# Reviewing a minibinder against Pirellulaceae adenylate kinase

The target is an adenylate kinase from Pirellulaceae, a member of the enzyme family that transfers phosphate between adenine nucleotides. The site is a mostly helical surface where exposed hydrophobic side chains lie among charged ones, and the binder is a 63-residue helical miniprotein.

Target sequence: MRIIFIGPPGAGKGTQAKLLLSWLGIPQLSTGDMLREVMQQDTALTRWIARNLNAGNLAPDHLVMRIVAERLNEADCRHGCLFDGFPRTLVQAQLLDEHLARSFDQVDVVLALTVDPEMLVNRLLRRAETEDRADDNIETIQRRLLVYQEQTAPLLDYYGQRQQLVTVDGMQAPEKVFQAIQIAIQEHRTAQN

Starting binder: MTFADFLKQAYRNDPEFREIHREVIRMIRTGNIPSPSEAFVIRIFRPDLLEVAEFAERVFGER

The predicted pose of the binder on its target:
């Protein structure tokens, strides 16, 4: 079972991801962590890679896809995985589909948490006050949500046209959100059969 | 251009990359486990060396 998990910051995606991993017994693939791990050591190789990215000789989407491809070859990913933070661009989505198709595999479900933007802003503001995060003001939060919407819209269109997209109301209590996720995944798999 | 195609082109055309590749090969042959970035290079050019290193780690390195 290969799932892409999409949701705005503050929607509770991290909590739901943990529940999904436990329920399905699949690993989580976080591209931010994987890219940082790959580039963490300051070596002649990582400096050479960085220079070629900065020079435009190597496109970032292709490096990210190679990192994902290497991770997908590991034994724990044989029976599925949860993609978190990937794909982030239409190019990455197309590259992932091409890679999986080579072994007659596919993304099974794209799970998108939907949220009321106004309610999400209020939740993030309340959290920032509680955690004493001075850089998390309303303008910063609104800008992050706008960036999220702009980056995500092409992906939602892409996967929607391919009948892979399932949306879930993310503004419910965590237990209810997870129950809705389970039902949506099970109903989507039944409808595809 | 794929990442693999980029590296193959660099191997032909970039003396600095050839030296980096040579040093990574030497490191693995002396028994060191490749970093994630080094594994990218080796999987493209010498997957046989990577398979041997990973097998040895699985059998002998996890104690």

All structures and effects on binding here come from computation, and none is measured.

In the starting model, the binder's L7, A10, F17 and I20 gather around the target's W48, while its D14 hydrogen-bonds to that tryptophan and its E16 forms a salt bridge with the target's R51. On binder helix 1, F3 and F6 lie against the target's L58. Helix 3 runs past the target's V38, L45, R66 and E70. Substitutions always refer to the binder, and each variant is made from, and compared with, the best design so far.

## Around the target's W48 and L58

Where F17M+R43K is made, this binder's predicted affinity drops sharply. The binder's F17, on helix 2, rests against the target's W48, and its R43, on helix 3, forms a salt bridge with the target's E70. Methionine gives up the flat ring, and lysine keeps the charge but offers fewer hydrogen bonds. The variant cannot be placed reliably on the target, so either loss could be responsible.

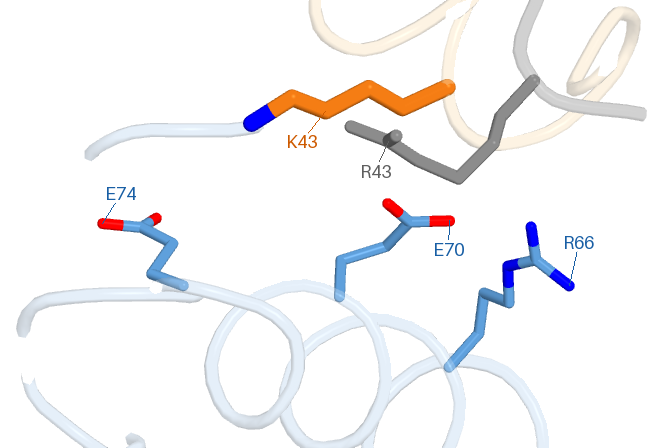
R43K near the target's R66, E70 and E74, with the variant overlaid on the earlier pose, the old side chain in gray, the new one in orange and target residues in blue. Throughout, dashed lines are the polar contacts of just the one model drawn; only those that persist from model to model count as bonds in the text.

The computed affinity conferred by F17Y+I20V trails that of the starting design. Both positions face the target's W48 from helix 2, and the binder's I20 also reaches the target's A44 and L45. Tyrosine adds a hydroxyl to a greasy contact while valine shortens its neighbour. Looser packing is a plausible cause, though the model settles on no clear arrangement.

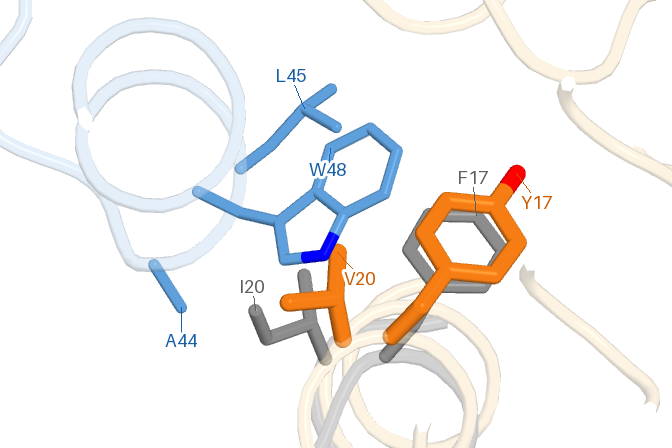
I20V and F17Y beside the target's A44, L45 and W48.

F3I+F17W is expected to weaken binding greatly. The binder's F3 originally lies across the target's L58, L63 and R66. Isoleucine has less reach there, and tryptophan at position 17 needs more room beside the target's W48. Both remain hydrophobic, which suggests that shape matters too, but there is no dependable complex to inspect.

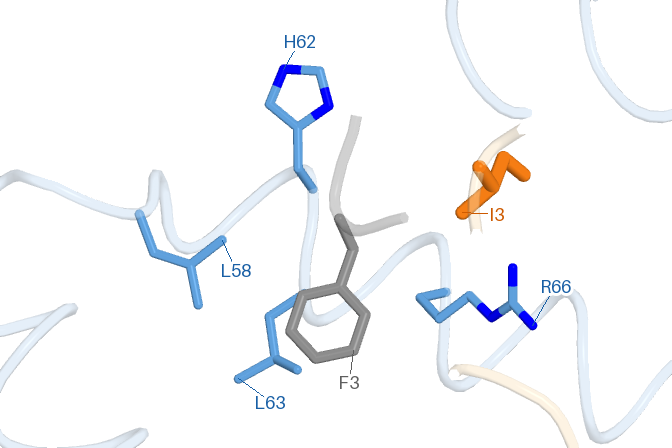
F3I near the target's L58, H62, L63 and R66, with the variant overlaid on the earlier pose.

For the F17Y+E62I variant, the modelled strength of binding shrinks, and the placement is again uncertain. The binder's E62 sits in the terminal loop with no lasting target contact. That makes the tyrosine facing the target's W48 the likelier cause, especially as both variants containing it decline. Still, replacing an acid with isoleucine could affect the binder itself.

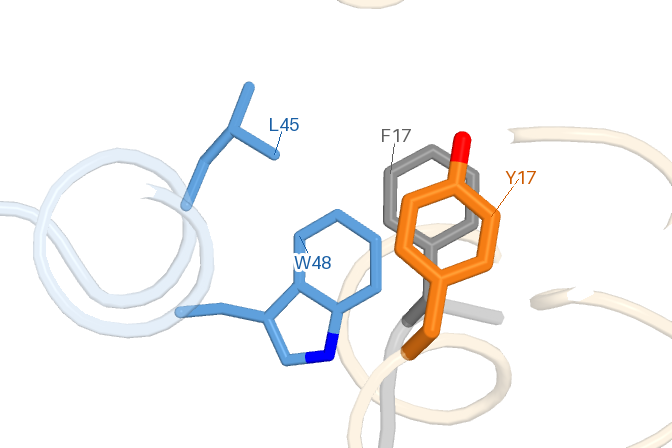
F17Y beside the target's L45 and W48.

Once F3W+I20V is in the sequence, predicted affinity is much lower. The larger ring may fit poorly against the target's L58, L63 and R66, while valine may leave a gap by its A44, L45 and W48. With no trustworthy pose, these explanations cannot be separated.

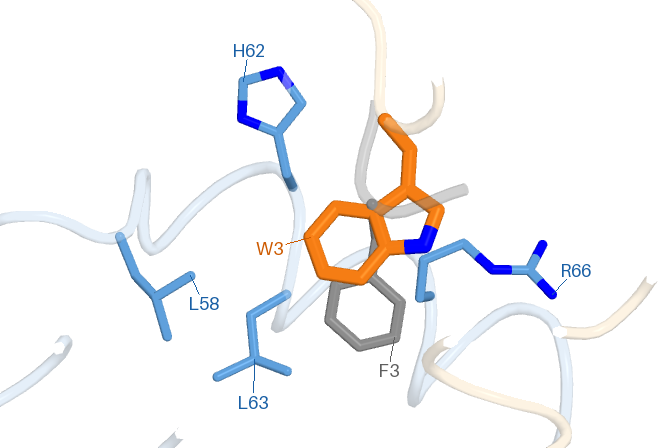
F3W among the target's L58, H62, L63 and R66.

## The binder's helices 1 and 3

In silico, D5E+F6K should lower affinity for the target substantially. The binder's D5 has no persistent contact, and glutamate preserves its charge. Its F6, however, lies against the target's W48, N52, N57 and L58. Putting a charged lysine against that uncharged patch is the more probable problem, although the new contacts are unresolved.

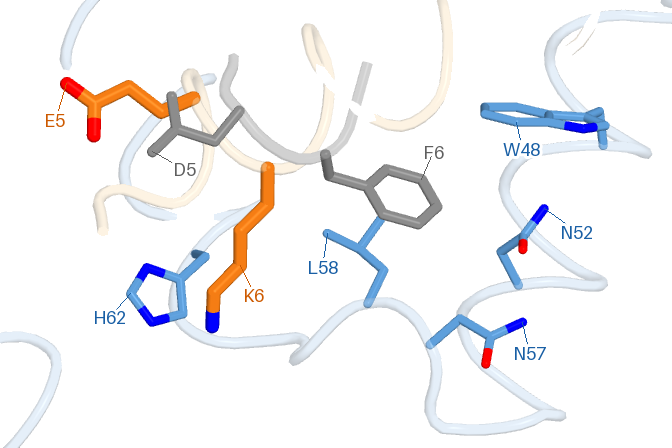
F6K and D5E near the target's W48, N52, N57, L58 and H62, with the variant overlaid on the earlier pose.

Where F6K+F40K is made, computed affinity falls steeply. Along with the change on helix 1, this removes the helix 3 ring that touches the target's V38, I67 and E70. Both aromatic contacts give way to flexible, charged side chains, and no convincing pose emerges. This pair alone cannot show what each lysine does.

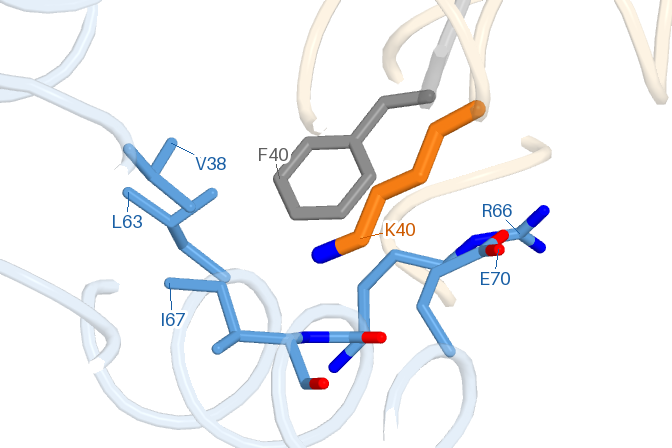
F40K near the target's V38, L63, R66, I67 and E70, with the variant overlaid on the earlier pose.

The affinity predicted for V41F falls short of the starting design's. The binder's V41, on helix 3, touches the target's L45. As the only substitution, phenylalanine accounts for the decline. The ring may be too bulky for this spot, but the uncertain pose leaves that an inference.

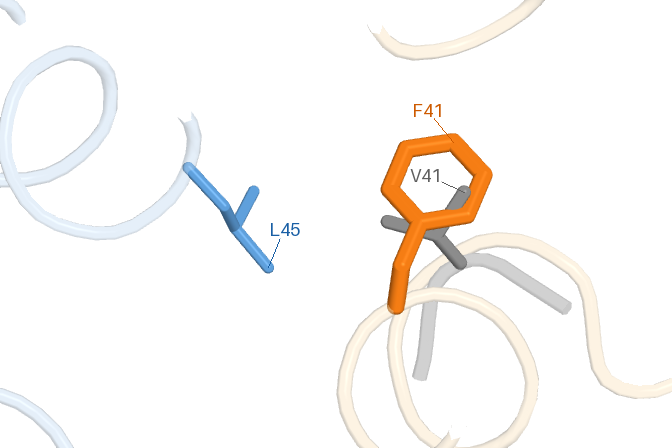
V41F beside the target's L45.

F6T+I44A is expected to cost a great deal of binding strength. Threonine puts a small polar group where the binder's F6 meets the target's W48 and L58, and alanine removes most of the side chain that leans on the target's R66. Lost hydrophobic surface could explain the result, though the model yields no firm complex.

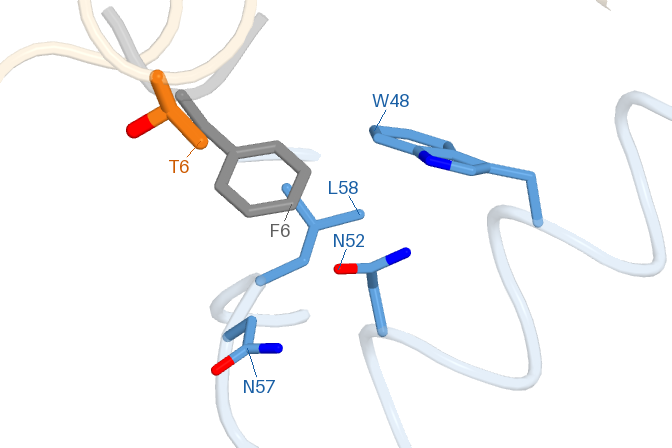
F6T near the target's W48, N52, N57 and L58.

For the F40K variant, the predicted strength of binding grows markedly, and it becomes the best design so far. The pose shifts. Where phenylalanine touched the target's V38, I67 and E70, the lysine lies along its E37 and Q41 and forms a salt bridge with E37. The binder's S37 and V41 now meet the target's Q41, and its E38 meets the target's T43. In exchange, the binder's P36 leaves the target's E37, and its S37 leaves the target's V38.

The gain probably reflects both the charge pair and the reseating of helix 3. Since F6K+F40K differs from this variant only at position 6, the lysine there is what spoils that combination.

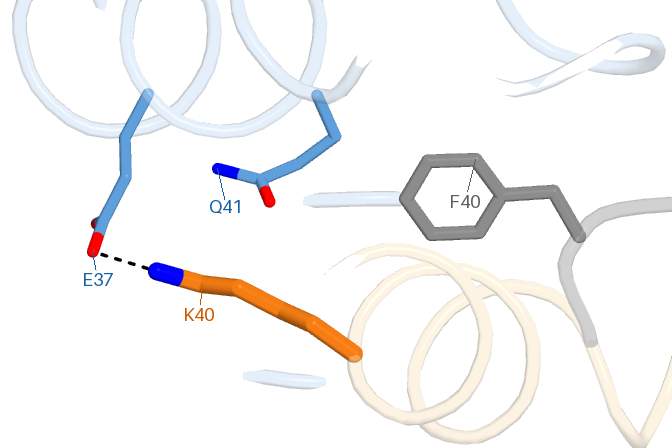
F40K with the target's E37 and Q41, with the earlier binder overlaid on the variant's pose.

Once F6I+A39E is added, modelled affinity is higher, and both substitutions are carried forward with F40K. The binder's I6 touches the target's H62 in place of the W48, N52, N57 and L58 patch. Its F3 likewise moves from the target's L58 to H62. Isoleucine may suit this arrangement by staying hydrophobic, unlike the lysine and threonine tried earlier. Position 39 has no stable target contact before or after, but an indirect effect is possible, so neither substitution earns sole credit.

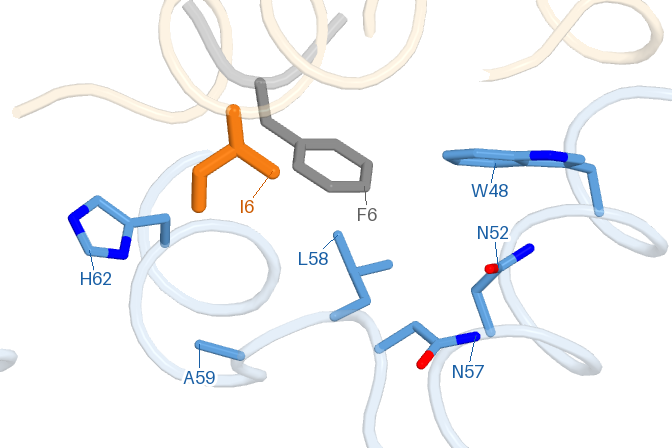
F6I with the target's W48, N52, N57, L58, A59 and H62.

## The target's H62 and R66

In silico, D48N should reduce affinity for the target. In the best design so far, the binder's D48 on helix 3 lies against the target's R66 and forms a salt bridge with it. Asparagine keeps the contact but loses the bridge. Because the two side chains are almost the same size, this is good evidence that the negative charge matters.

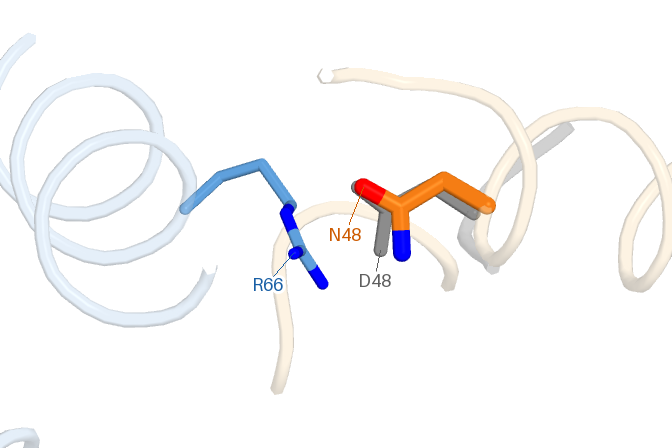
D48N beside the target's R66.

Where F3T+L49M is made, predicted affinity slips. The binder's F3 covers the target's H62, L63 and R66, whereas threonine makes only a hydrogen bond to the H62 backbone. Methionine at position 49 keeps leucine's contact with the target's L45. Elsewhere, the binder's I6 gains the target's L58 and its R43 gains the target's E70, while its F45 loses the target's V38. The hydrogen bond seems a poor trade for the ring, though the methionine may contribute.

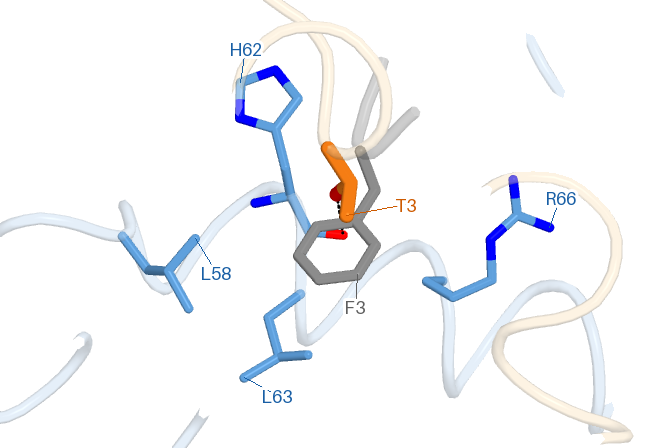
F3T among the target's L58, H62, L63 and R66.

## Helix 3 along the target's Q41

The computed affinity conferred by K40Q+I44M is below that of the best design so far. Glutamine hydrogen-bonds to the target's Q41 but gives up the contact and salt bridge with its E37. Methionine retains the target's V38, I67 and E70 but lets go of R66, and the binder's I6 picks up the target's L58. The missing charge pair is a reasonable explanation, as is the altered packing at position 44.

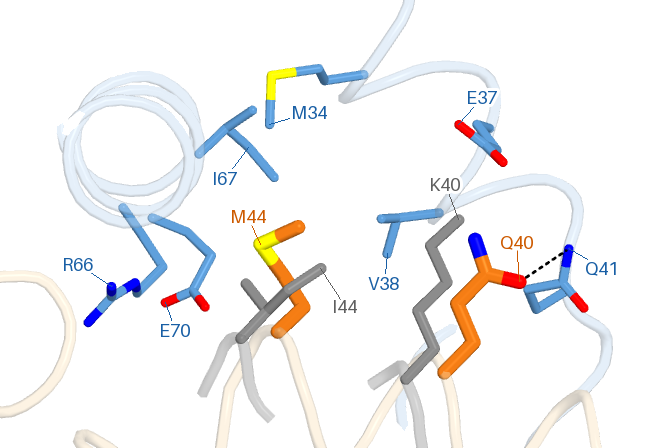
I44M and K40Q with the target's M34, E37, V38, Q41, R66, I67 and E70.

V41N+R46K is expected to leave binding about as it is, and is not kept. The binder's V41 nestles against the target's Q41, T43, L45 and T46, and asparagine replaces that packing with a hydrogen bond to T43. Position 46 of the binder stays out of steady contact. Helix 1 also adjusts: F3 and I6 reach the target's L53, and F3 regains L58 while leaving H62 and R66. The binder's M1 loses its backbone hydrogen bond to the target's H62. These gains and losses may roughly cancel.

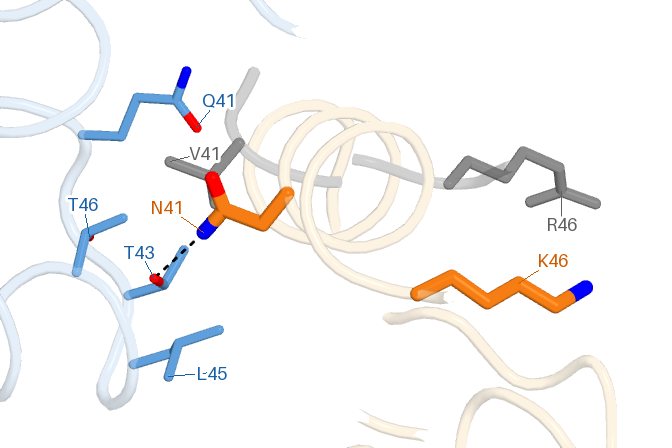
V41N and R46K near the target's Q41, T43, L45 and T46.

For the V41L variant, the modelled strength of binding is essentially unchanged, so valine stays. Leucine keeps the target's Q41, T43 and T46, but neither it nor the binder's L49 now touches the target's L45. This position appears to tolerate modest changes. The less favorable phenylalanine was tried before the pose shifted, so it is not a direct comparison.

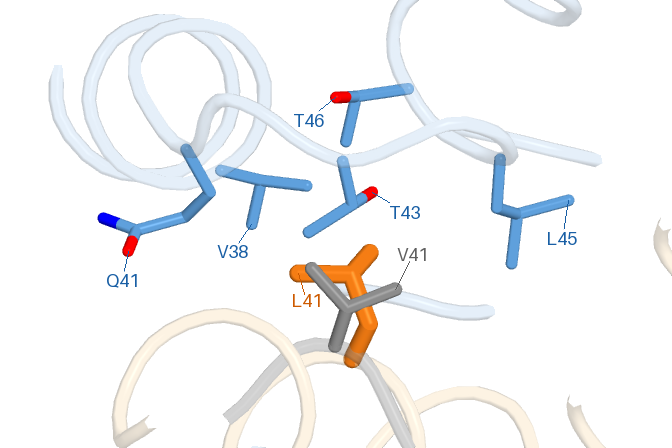
V41L with the target's V38, Q41, T43, L45 and T46.

## The whole interface

The best design overall carries F6I+A39E+F40K. It is predicted to bind far better than the starting design, and its interface is modelled with confidence.

Final binder: MTFADILKQAYRNDPEFREIHREVIRMIRTGNIPSPSEEKVIRIFRPDLLEVAEFAERVFGER

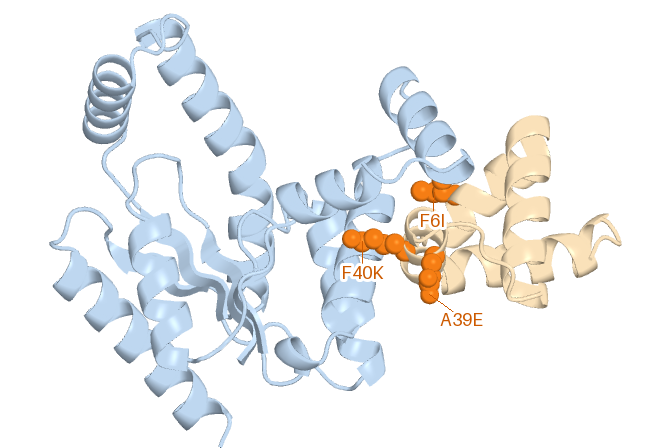
The final complex, with the target in pale blue, the binder in pale orange and the side chains that differ from the start as orange spheres.

The predictions favor a hydrophobic center flanked by matched charges. The clearest preferences, each isolated by a single substitution, are lysine at binder position 40, facing the target's E37, and aspartate at position 48, facing its R66. Between those charges, the binder's I44 and F45 cover the target's V38 and nearby hydrophobic residues, although F45 is never varied.

Around the target's W48, the predictions favor keeping the binder's F17 and I20, supported by L7, A10, D14 and the salt bridge from E16 to the target's R51. Near the target's H62, they favor phenylalanine at binder position 3 and a hydrophobic residue such as isoleucine at position 6. Every variant that alters binder position 3, 17, 20 or 44 does worse, but always with a second substitution, so those preferences are less certain. Binder position 41 accepts valine or leucine, and asparagine at least alongside R46K.

The changes to avoid, on these predictions, are lysine at binder position 6, neutralizing position 48, and probably neutralizing position 40, shrinking position 3 or placing a large ring at position 41.